The target was a response regulatory domain-containing protein from Brevibacillus.

Target sequence: MATIMLAEDEAVLRMLIGDTLEDEGHELDIACDGEEALQKIGQNEYDLIILDYMMPKLTGFEVLQQLKQMDDKKAVKVLILSAKSQHAEQEKMREAGADDFMPKPFSPMDLVRKVEEMLA

Starting nanobody (VHH) sequence: EVQLVESGGGLVQPGRSLTLSCAASGFTISSYIMGWYRQAPGKQRELVAAIYDVGTGYADSVKGRFTISRDNAKNSIYLQMNSLRPEDTALYYCAALEGFGAPPYWGQGTQVTVSS

Co-folded model of the target and the binder:
Amino acid sequence: MATIMLAEDEAVLRMLIGDTLEDEGHELDIACDGEEALQKIGQNEYDLIILDYMMPKLTGFEVLQQLKQMDDKKAVKVLILSAKSQHAEQEKMREAGADDFMPKPFSPMDLVRKVEEMLA
Amino acid sequence: EVQLVESGGGLVQPGRSLTLSCAASGFTISSYIMGWYRQAPGKQRELVAAIYDVGTGYADSVKGRFTISRDNAKNSIYLQMNSLRPEDTALYYCAALEGFGAPPYWGQGTQVTVSS
């Protein structure tokens, strides 16, 4: 239904989020760190990018900053996966262009609902 | 009280198979994300396989060889381990998570040793 990039370095989350969204009919492209995420964003078109806040090489914030400098990526929606204690960082990422946030922990069904809402 | 009890570990030769079991009590596994982790000596604990609702996931190192399954009637999960290799030697832990990013409930672990 939609083409989604998932940038997540933790194997549990990456595996289960990917399977959850593919079961809903979405096409997933996976990045395991921020550097891989940026490379794929520059090479491909996505309807939604899901970024973990903390990743090796480039953080989710650094990826978001570079994404928003790309003129051809203005329509892309961005969802940030964050810990609850990172509220101040959420405001910083919202100012940088993040469209929504999903605080950890979250259920698989909450993720599906959030994604559908953002793509509507 | 939440409890996870692993069983089925042992010493096996390379190329052979084992089935691990994890019996849960104190909660209903169908509401949880269930998984198997392993920890080899001197290594960090790593995810091997996870199951939730109808979805499953596997580490690249075990994909095609290991299969996670769930039996809700017995409130148990299983790990079928085929084509075992020496690098699969580890203490295997059952885990239960209330959601993505939640800290796991852990079992005590069951030892799997793959050696000739």

All structures and binding outcomes here were predicted by computer rather than measured.

## Round 1: Y52N and G99W

On this prediction, Y52N with G99W made binding weaker than in the template, the best design so far, which changed only when a variant beat it. In the starting binder, Y52 in CDR2 rested against target P108, and G99 in CDR3 grazed target P105 and F106. The variant could not be placed reliably, so its contacts offered no explanation.

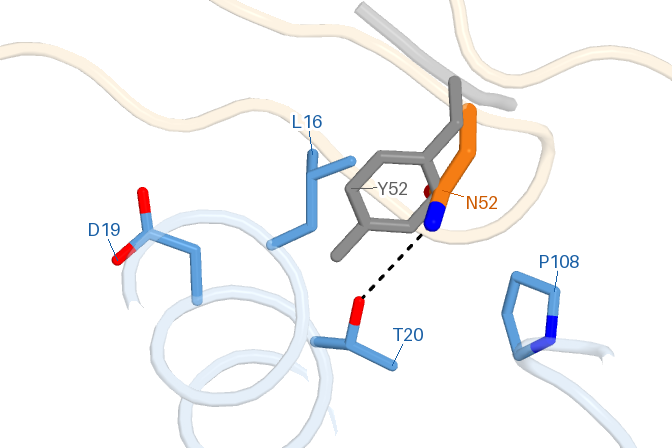
Y52N near target L16, D19, T20 and P108, with the old side chain gray, the new one orange and target residues blue. Here and below, any dashes link polar atoms that lie close in one sampled model; the text counts only contacts that most of the models share.

## Round 2: Y52D and A102G

Y52D with A102G versus the template was a tie in predicted binding. Binder D52 only skimmed target L16 and P108, and removing the methyl group at CDR3 position 102 loosened the contact with target P105. Neither original side chain seemed essential, and the template stayed unchanged.

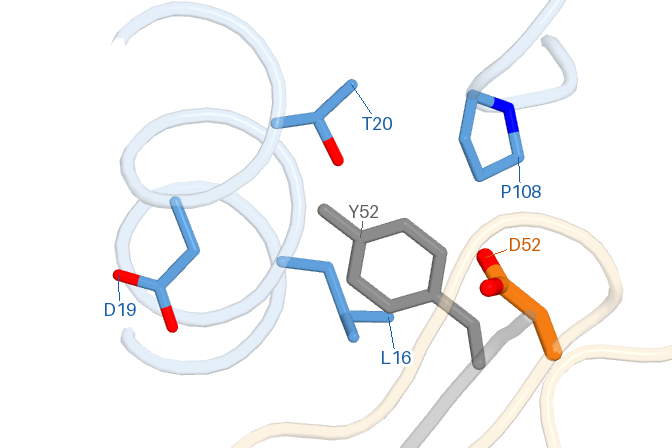
Y52D beside target L16, D19, T20 and P108.

## Round 3: A50M and A102L

Under A50M and A102L, the modelled affinity moved downward. Binder A50 in CDR2 had sat against target L16, and A102 against target P105. The variant had no dependable pose. Larger side chains may have crowded these spots, but neither replacement could be blamed alone.

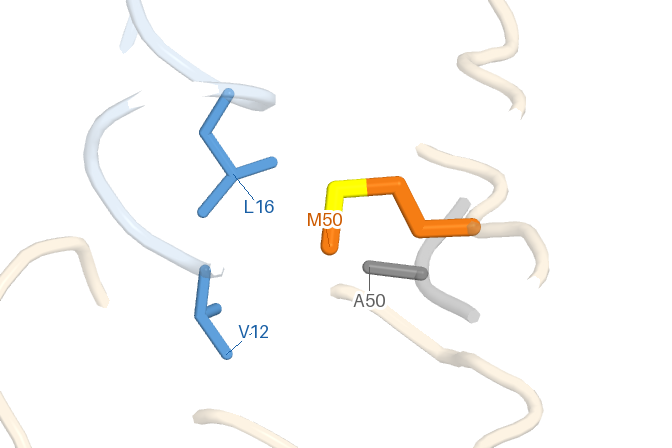
A50M beside target V12 and L16.

## Round 4: Y52F and F100M

Once Y52F and F100M were made, the predicted interaction remained about as in the template. Binder F52 kept target P108 and added S107. In CDR3, F100 had nestled among target L13, L16, I17, F106, S107 and P108. Methionine retained all but S107, along with the backbone-to-backbone hydrogen bond to target F106, suggesting that this hydrophobic pocket did not require a ring. Neither replacement was kept.

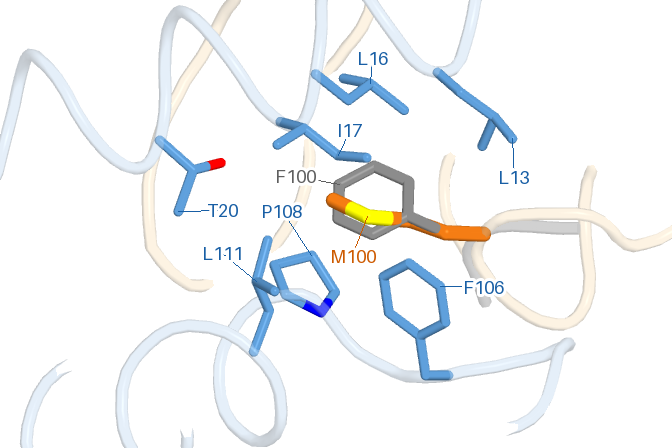
F100M among target L13, L16, I17, F106 and P108.

## Round 5: Y52I and G55K

For computed binding, Y52I with G55K was inconsequential. Binder I52 met target P108 much as tyrosine had. In CDR2, K55 reached target T20 and M109, where glycine had made no lasting contact. The extra reach brought no net gain, and the template stood.

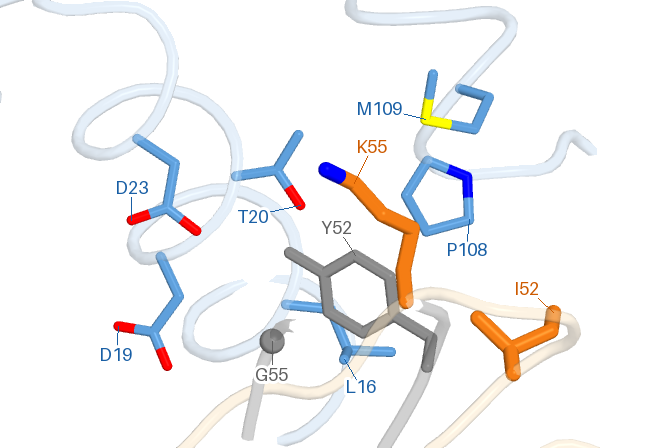
Y52I and G55K near target T20, P108 and M109.

## Round 6: T56P

Here T56P kept predicted binding steady and was not retained. Threonine and proline both just brushed target D19, while binder V54 picked up target T20. This CDR2 position appeared peripheral enough to tolerate proline's restricted backbone.

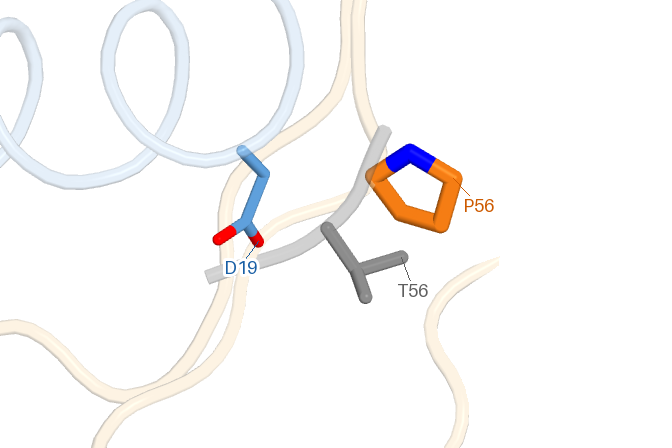
T56P next to target D19.

## Round 7: D53I and F100I

On this prediction, D53I with F100I made binding stronger, and the pair entered the template. Binder D53 in CDR2 had lacked a stable partner, whereas I53 lightly touched target M109. I100 covered less of the pocket than phenylalanine but held target L13, F106, P108 and the backbone hydrogen bond. Binder I33 in CDR1 also settled against target P108. Removing a charge near a nonpolar surface may have helped, as may a better pocket fit, but the two were not separated.

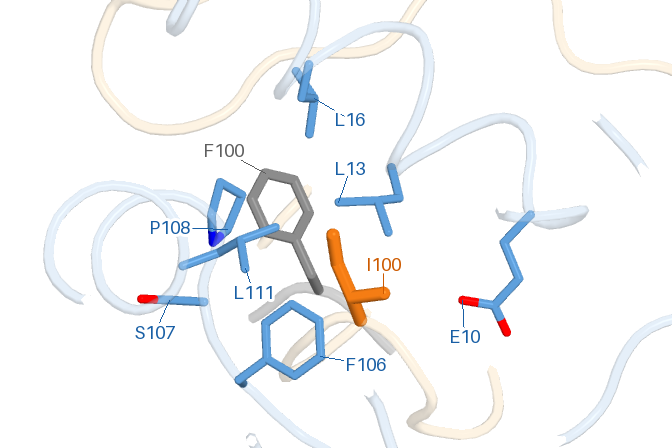
F100I among target L13, L16, F106 and P108.

## Round 8: G57S

G57S versus the template gave the predicted advantage to the variant, which was carried forward. Glycine at this CDR2 position had only grazed target M15, L16 and D19. Serine lay against M15 and D19 and hydrogen-bonded to the latter, a likely source of the gain, since a hydroxyl pairs well with a carboxylate while taking little room. Binder I100 also gained target L16 and I17, although binder I33 and Y52 lost target L16, and framework residue L47 lost target A11.

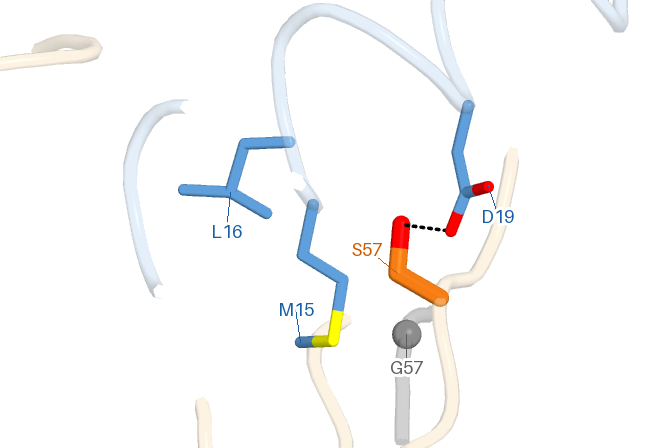
G57S facing target M15, L16 and D19.

## Round 9: A59Q and G99F

Under A59Q and G99F, the expected affinity fell sharply. Binder A59 in CDR2 had been at the edge of target M15, and G99 at the edge of target P105 and F106. No trustworthy pose emerged. As in round 1, an aromatic at 99 accompanied a loss, hinting that CDR3 needed glycine's small size or flexibility, though both rounds included another replacement.

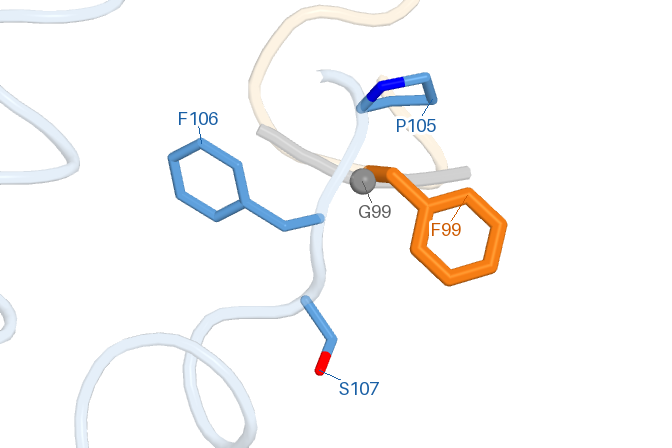
G99F near target P105, F106 and S107.

## Round 10: G101W and A102I

Once G101W and A102I were made, the modelled interaction was badly undermined. In the template's CDR3, G101 skimmed target L13 and P105, and A102 leaned on that same proline. The variant's placement was uncertain, so it was only a guess that the added bulk kept the loop from seating.

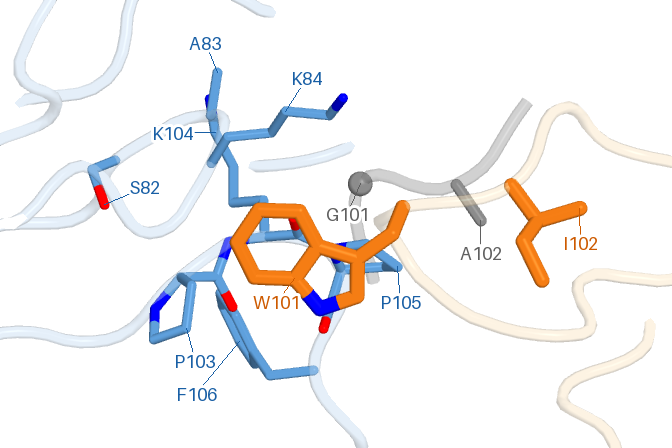
G101W and A102I laid onto the earlier design's pose, near target K104, P105 and F106.

## Round 11: Y52L and V54R

For predicted binding, Y52L with V54R was highly beneficial, and this became the template. Binder position 52 switched from target P108 to D19. V54 had scarcely reached target M109, but R54 lay along target D23 and E24 and formed a salt bridge with E24. Binder I53 now sat firmly on target P108 and M109, while S57 gave up target M15. Arginine plausibly suited this acidic stretch of helix, and leucine may have helped CDR2 settle, but this round could not divide the credit.

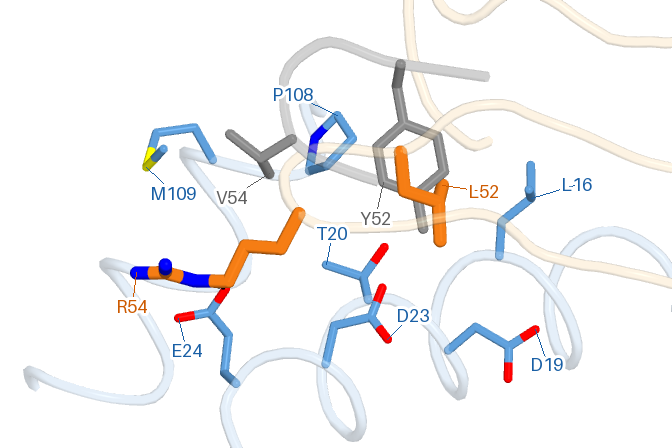
Y52L and V54R near target D19, D23, E24, P108 and M109.

## Round 12: S57H and I100L

Here S57H with I100L lowered computed binding greatly. Binder H57 still hydrogen-bonded to target D19 and spread onto M15 and L16, while binder L47 lost target M15. L100 traded target I17 for L13 and kept its backbone bond. These modest shifts did not clearly explain so large a drop, though histidine may have intruded on the framework's space.

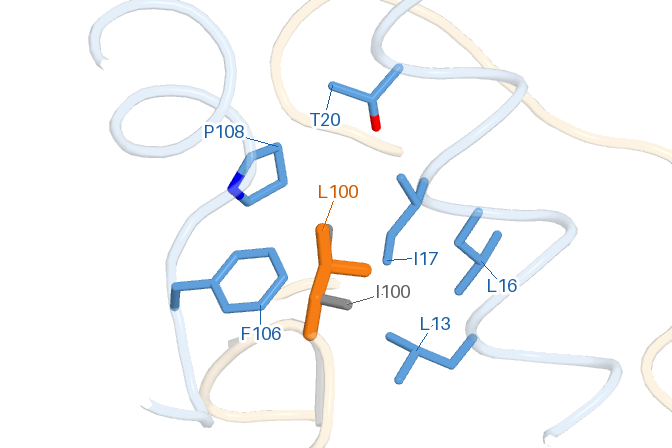
I100L among target L13, L16, I17, F106 and P108.

## Round 13: A50W and A59M

On this prediction, A50W with A59M made binding much weaker. Binder A50, by now only glancing off target L16, became a tryptophan pressed against target M15 and L16. Position 59 stayed marginal to target M15. Together with round 3, this suggested that bulk at 50 held the binder away from the helix, although it was never tested alone.

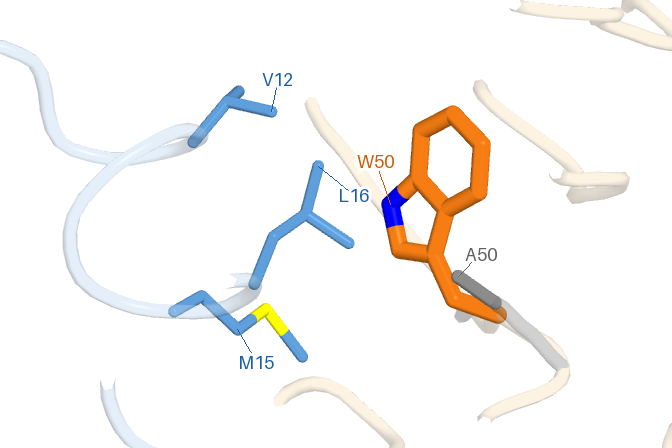
A50W against target V12, M15 and L16.

## Round 14: S57Y and I100F

S57Y with I100F versus the template left a wide predicted advantage with the template. Binder Y57 lost the hydrogen bond to target D19 and lay on M15, which binder L47 again released. F100 kept the backbone bond and added target L13, T20 and L111, yet that broader coverage did not rescue the variant. Either replacement could have contributed to the loss.

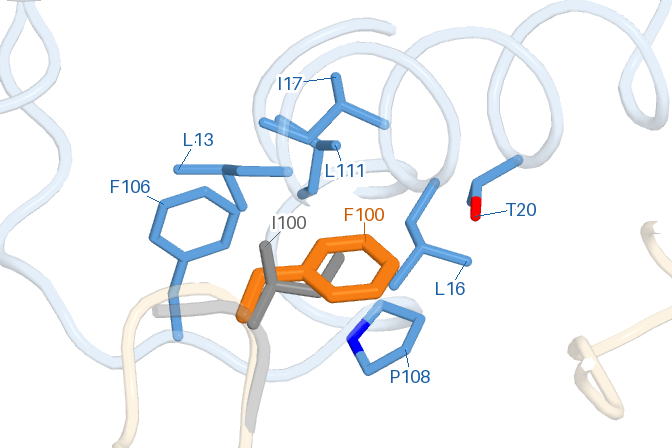
I100F among target L13, L16, I17, T20, F106, P108 and L111.

## Round 15: S57K

Under S57K alone, the modelled affinity moved steeply downward. Lysine replaced serine's hydrogen bond with a salt bridge to target D19, which looked attractive locally. However, binder L47 lost target L16, and R54 no longer lay snugly against target E24. The long side chain probably disturbed the fit on both sides, outweighing the charge match.

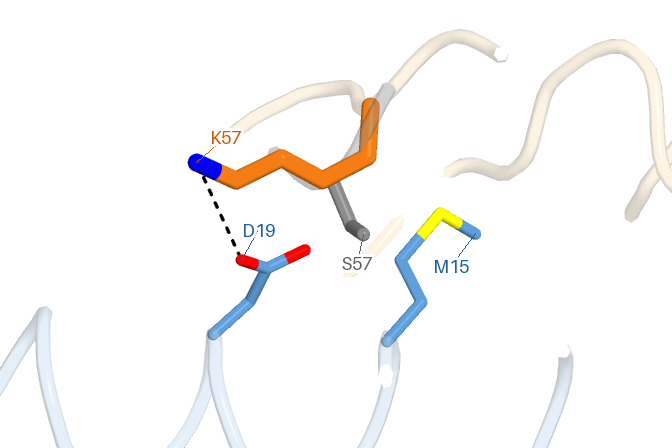
S57K facing target M15 and D19.

## Round 16: I33L and S57R

Once I33L and S57R were made, the predicted interaction was severely undermined. Binder L33 preserved the contact with target P108, while R57 touched target M15 and formed a salt bridge with D19. Binder L47 came away from target V12 and L16, and R54 lost its close fit with target E24. The resemblance to S57K made position 57 the likelier cause.

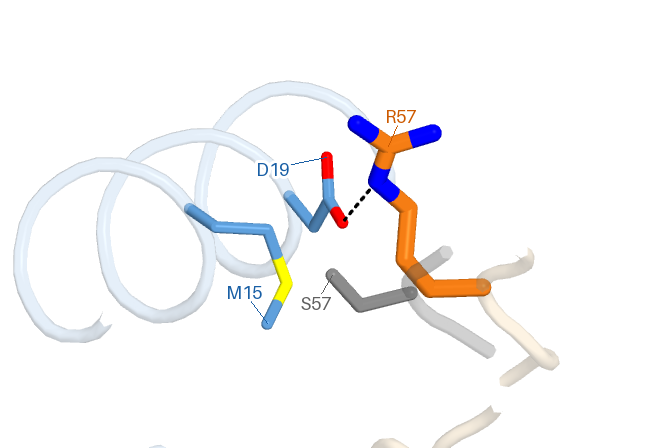
S57R facing target M15 and D19.

## Round 17: L52N

For expected binding, L52N was very harmful. Leucine had rested against target D19, whereas asparagine only brushed target P108. Binder I53 lost that proline, and R54 gained contact with target P108 and M109, suggesting a rearranged CDR2. Position 52 had tolerated aspartate in round 2, so leucine's importance probably depended on the loop's newer residues.

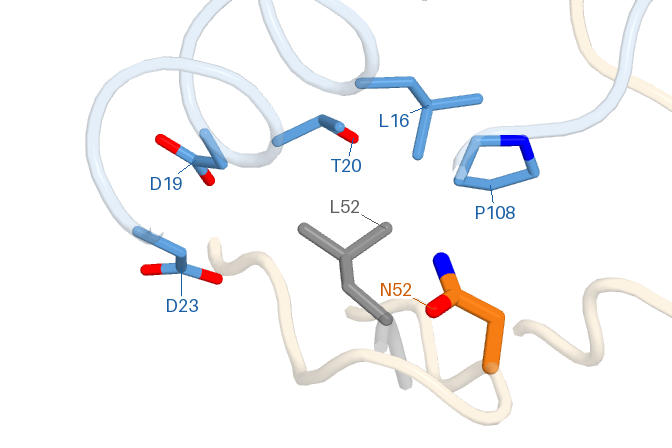
L52N near target L16, D19, T20, D23 and P108.

## Round 18: R54Y and G101Y

Here R54Y with G101Y lowered predicted binding substantially. Binder Y54 lost the salt bridge and merely grazed target E24 and M109. Y101 reached much further than glycine, hydrogen-bonding to target E8 and contacting L13, I17, L81, K104, P105 and F106. Either these contacts could not repay the loss of arginine, or the ring itself strained CDR3.

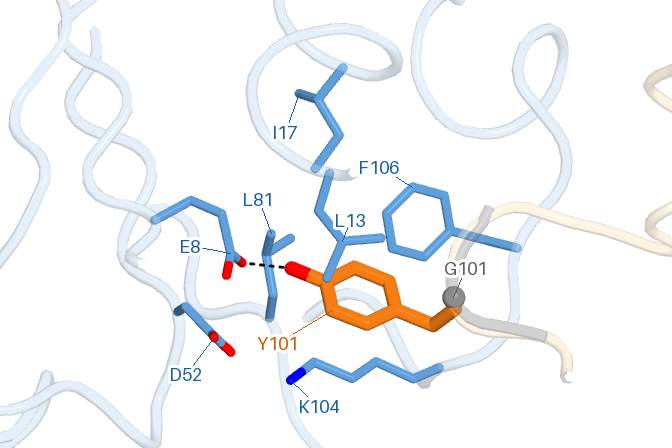
G101Y among target E8, L13, I17, L81, K104 and F106.

## The final design and what the predictions favored

The best design was the template from round 11, carrying Y52L, D53I, V54R, G57S and F100I. It had a confidently modelled interface and was predicted to bind far better than the start.

Final sequence: EVQLVESGGGLVQPGRSLTLSCAASGFTISSYIMGWYRQAPGKQRELVAAILIRGTSYADSVKGRFTISRDNAKNSIYLQMNSLRPEDTALYYCAALEGIGAPPYWGQGTQVTVSS

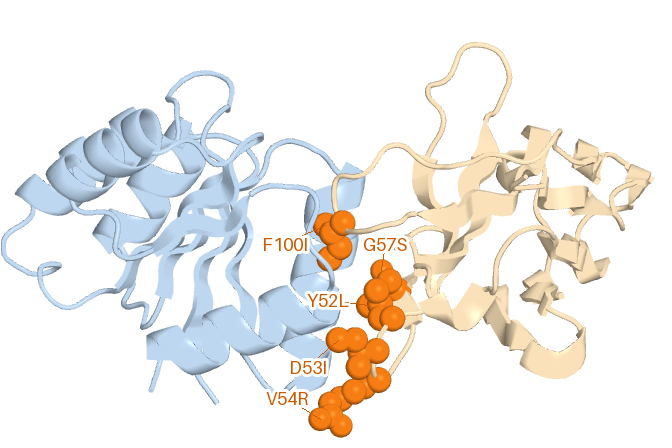
The whole final complex, with the target pale blue, the binder pale orange and side chains that differ from the start as orange spheres.

The predictions favored a binder that covered the target's hydrophobic patch and met the acidic residues beside it. Binder position 100 called for a hydrophobic side chain among target L16, I17, F106 and P108, with a backbone hydrogen bond to F106. Isoleucine served in the best design, though its contribution was never isolated. Around it, binder L47 covered target V12, M15 and L16, I33 and I53 met target P108, I53 also met target M109, and a small A102 sat on target P105.

On the acidic side, the favored CDR2 combined leucine at 52 against target D19, a small hydrogen-bonding serine at 57 for the same aspartate, and a positively charged arginine at 54 for target E24.

The clearest things to avoid were large side chains at binder position 57, even those offering a salt bridge, and asparagine at 52 in the final loop. Bulk at 50, 59, 99, 101 and 102 also accompanied losses, although always in paired replacements. Overall, the predictions favored keeping these positions small, since extra contacts repeatedly failed to improve modelled binding.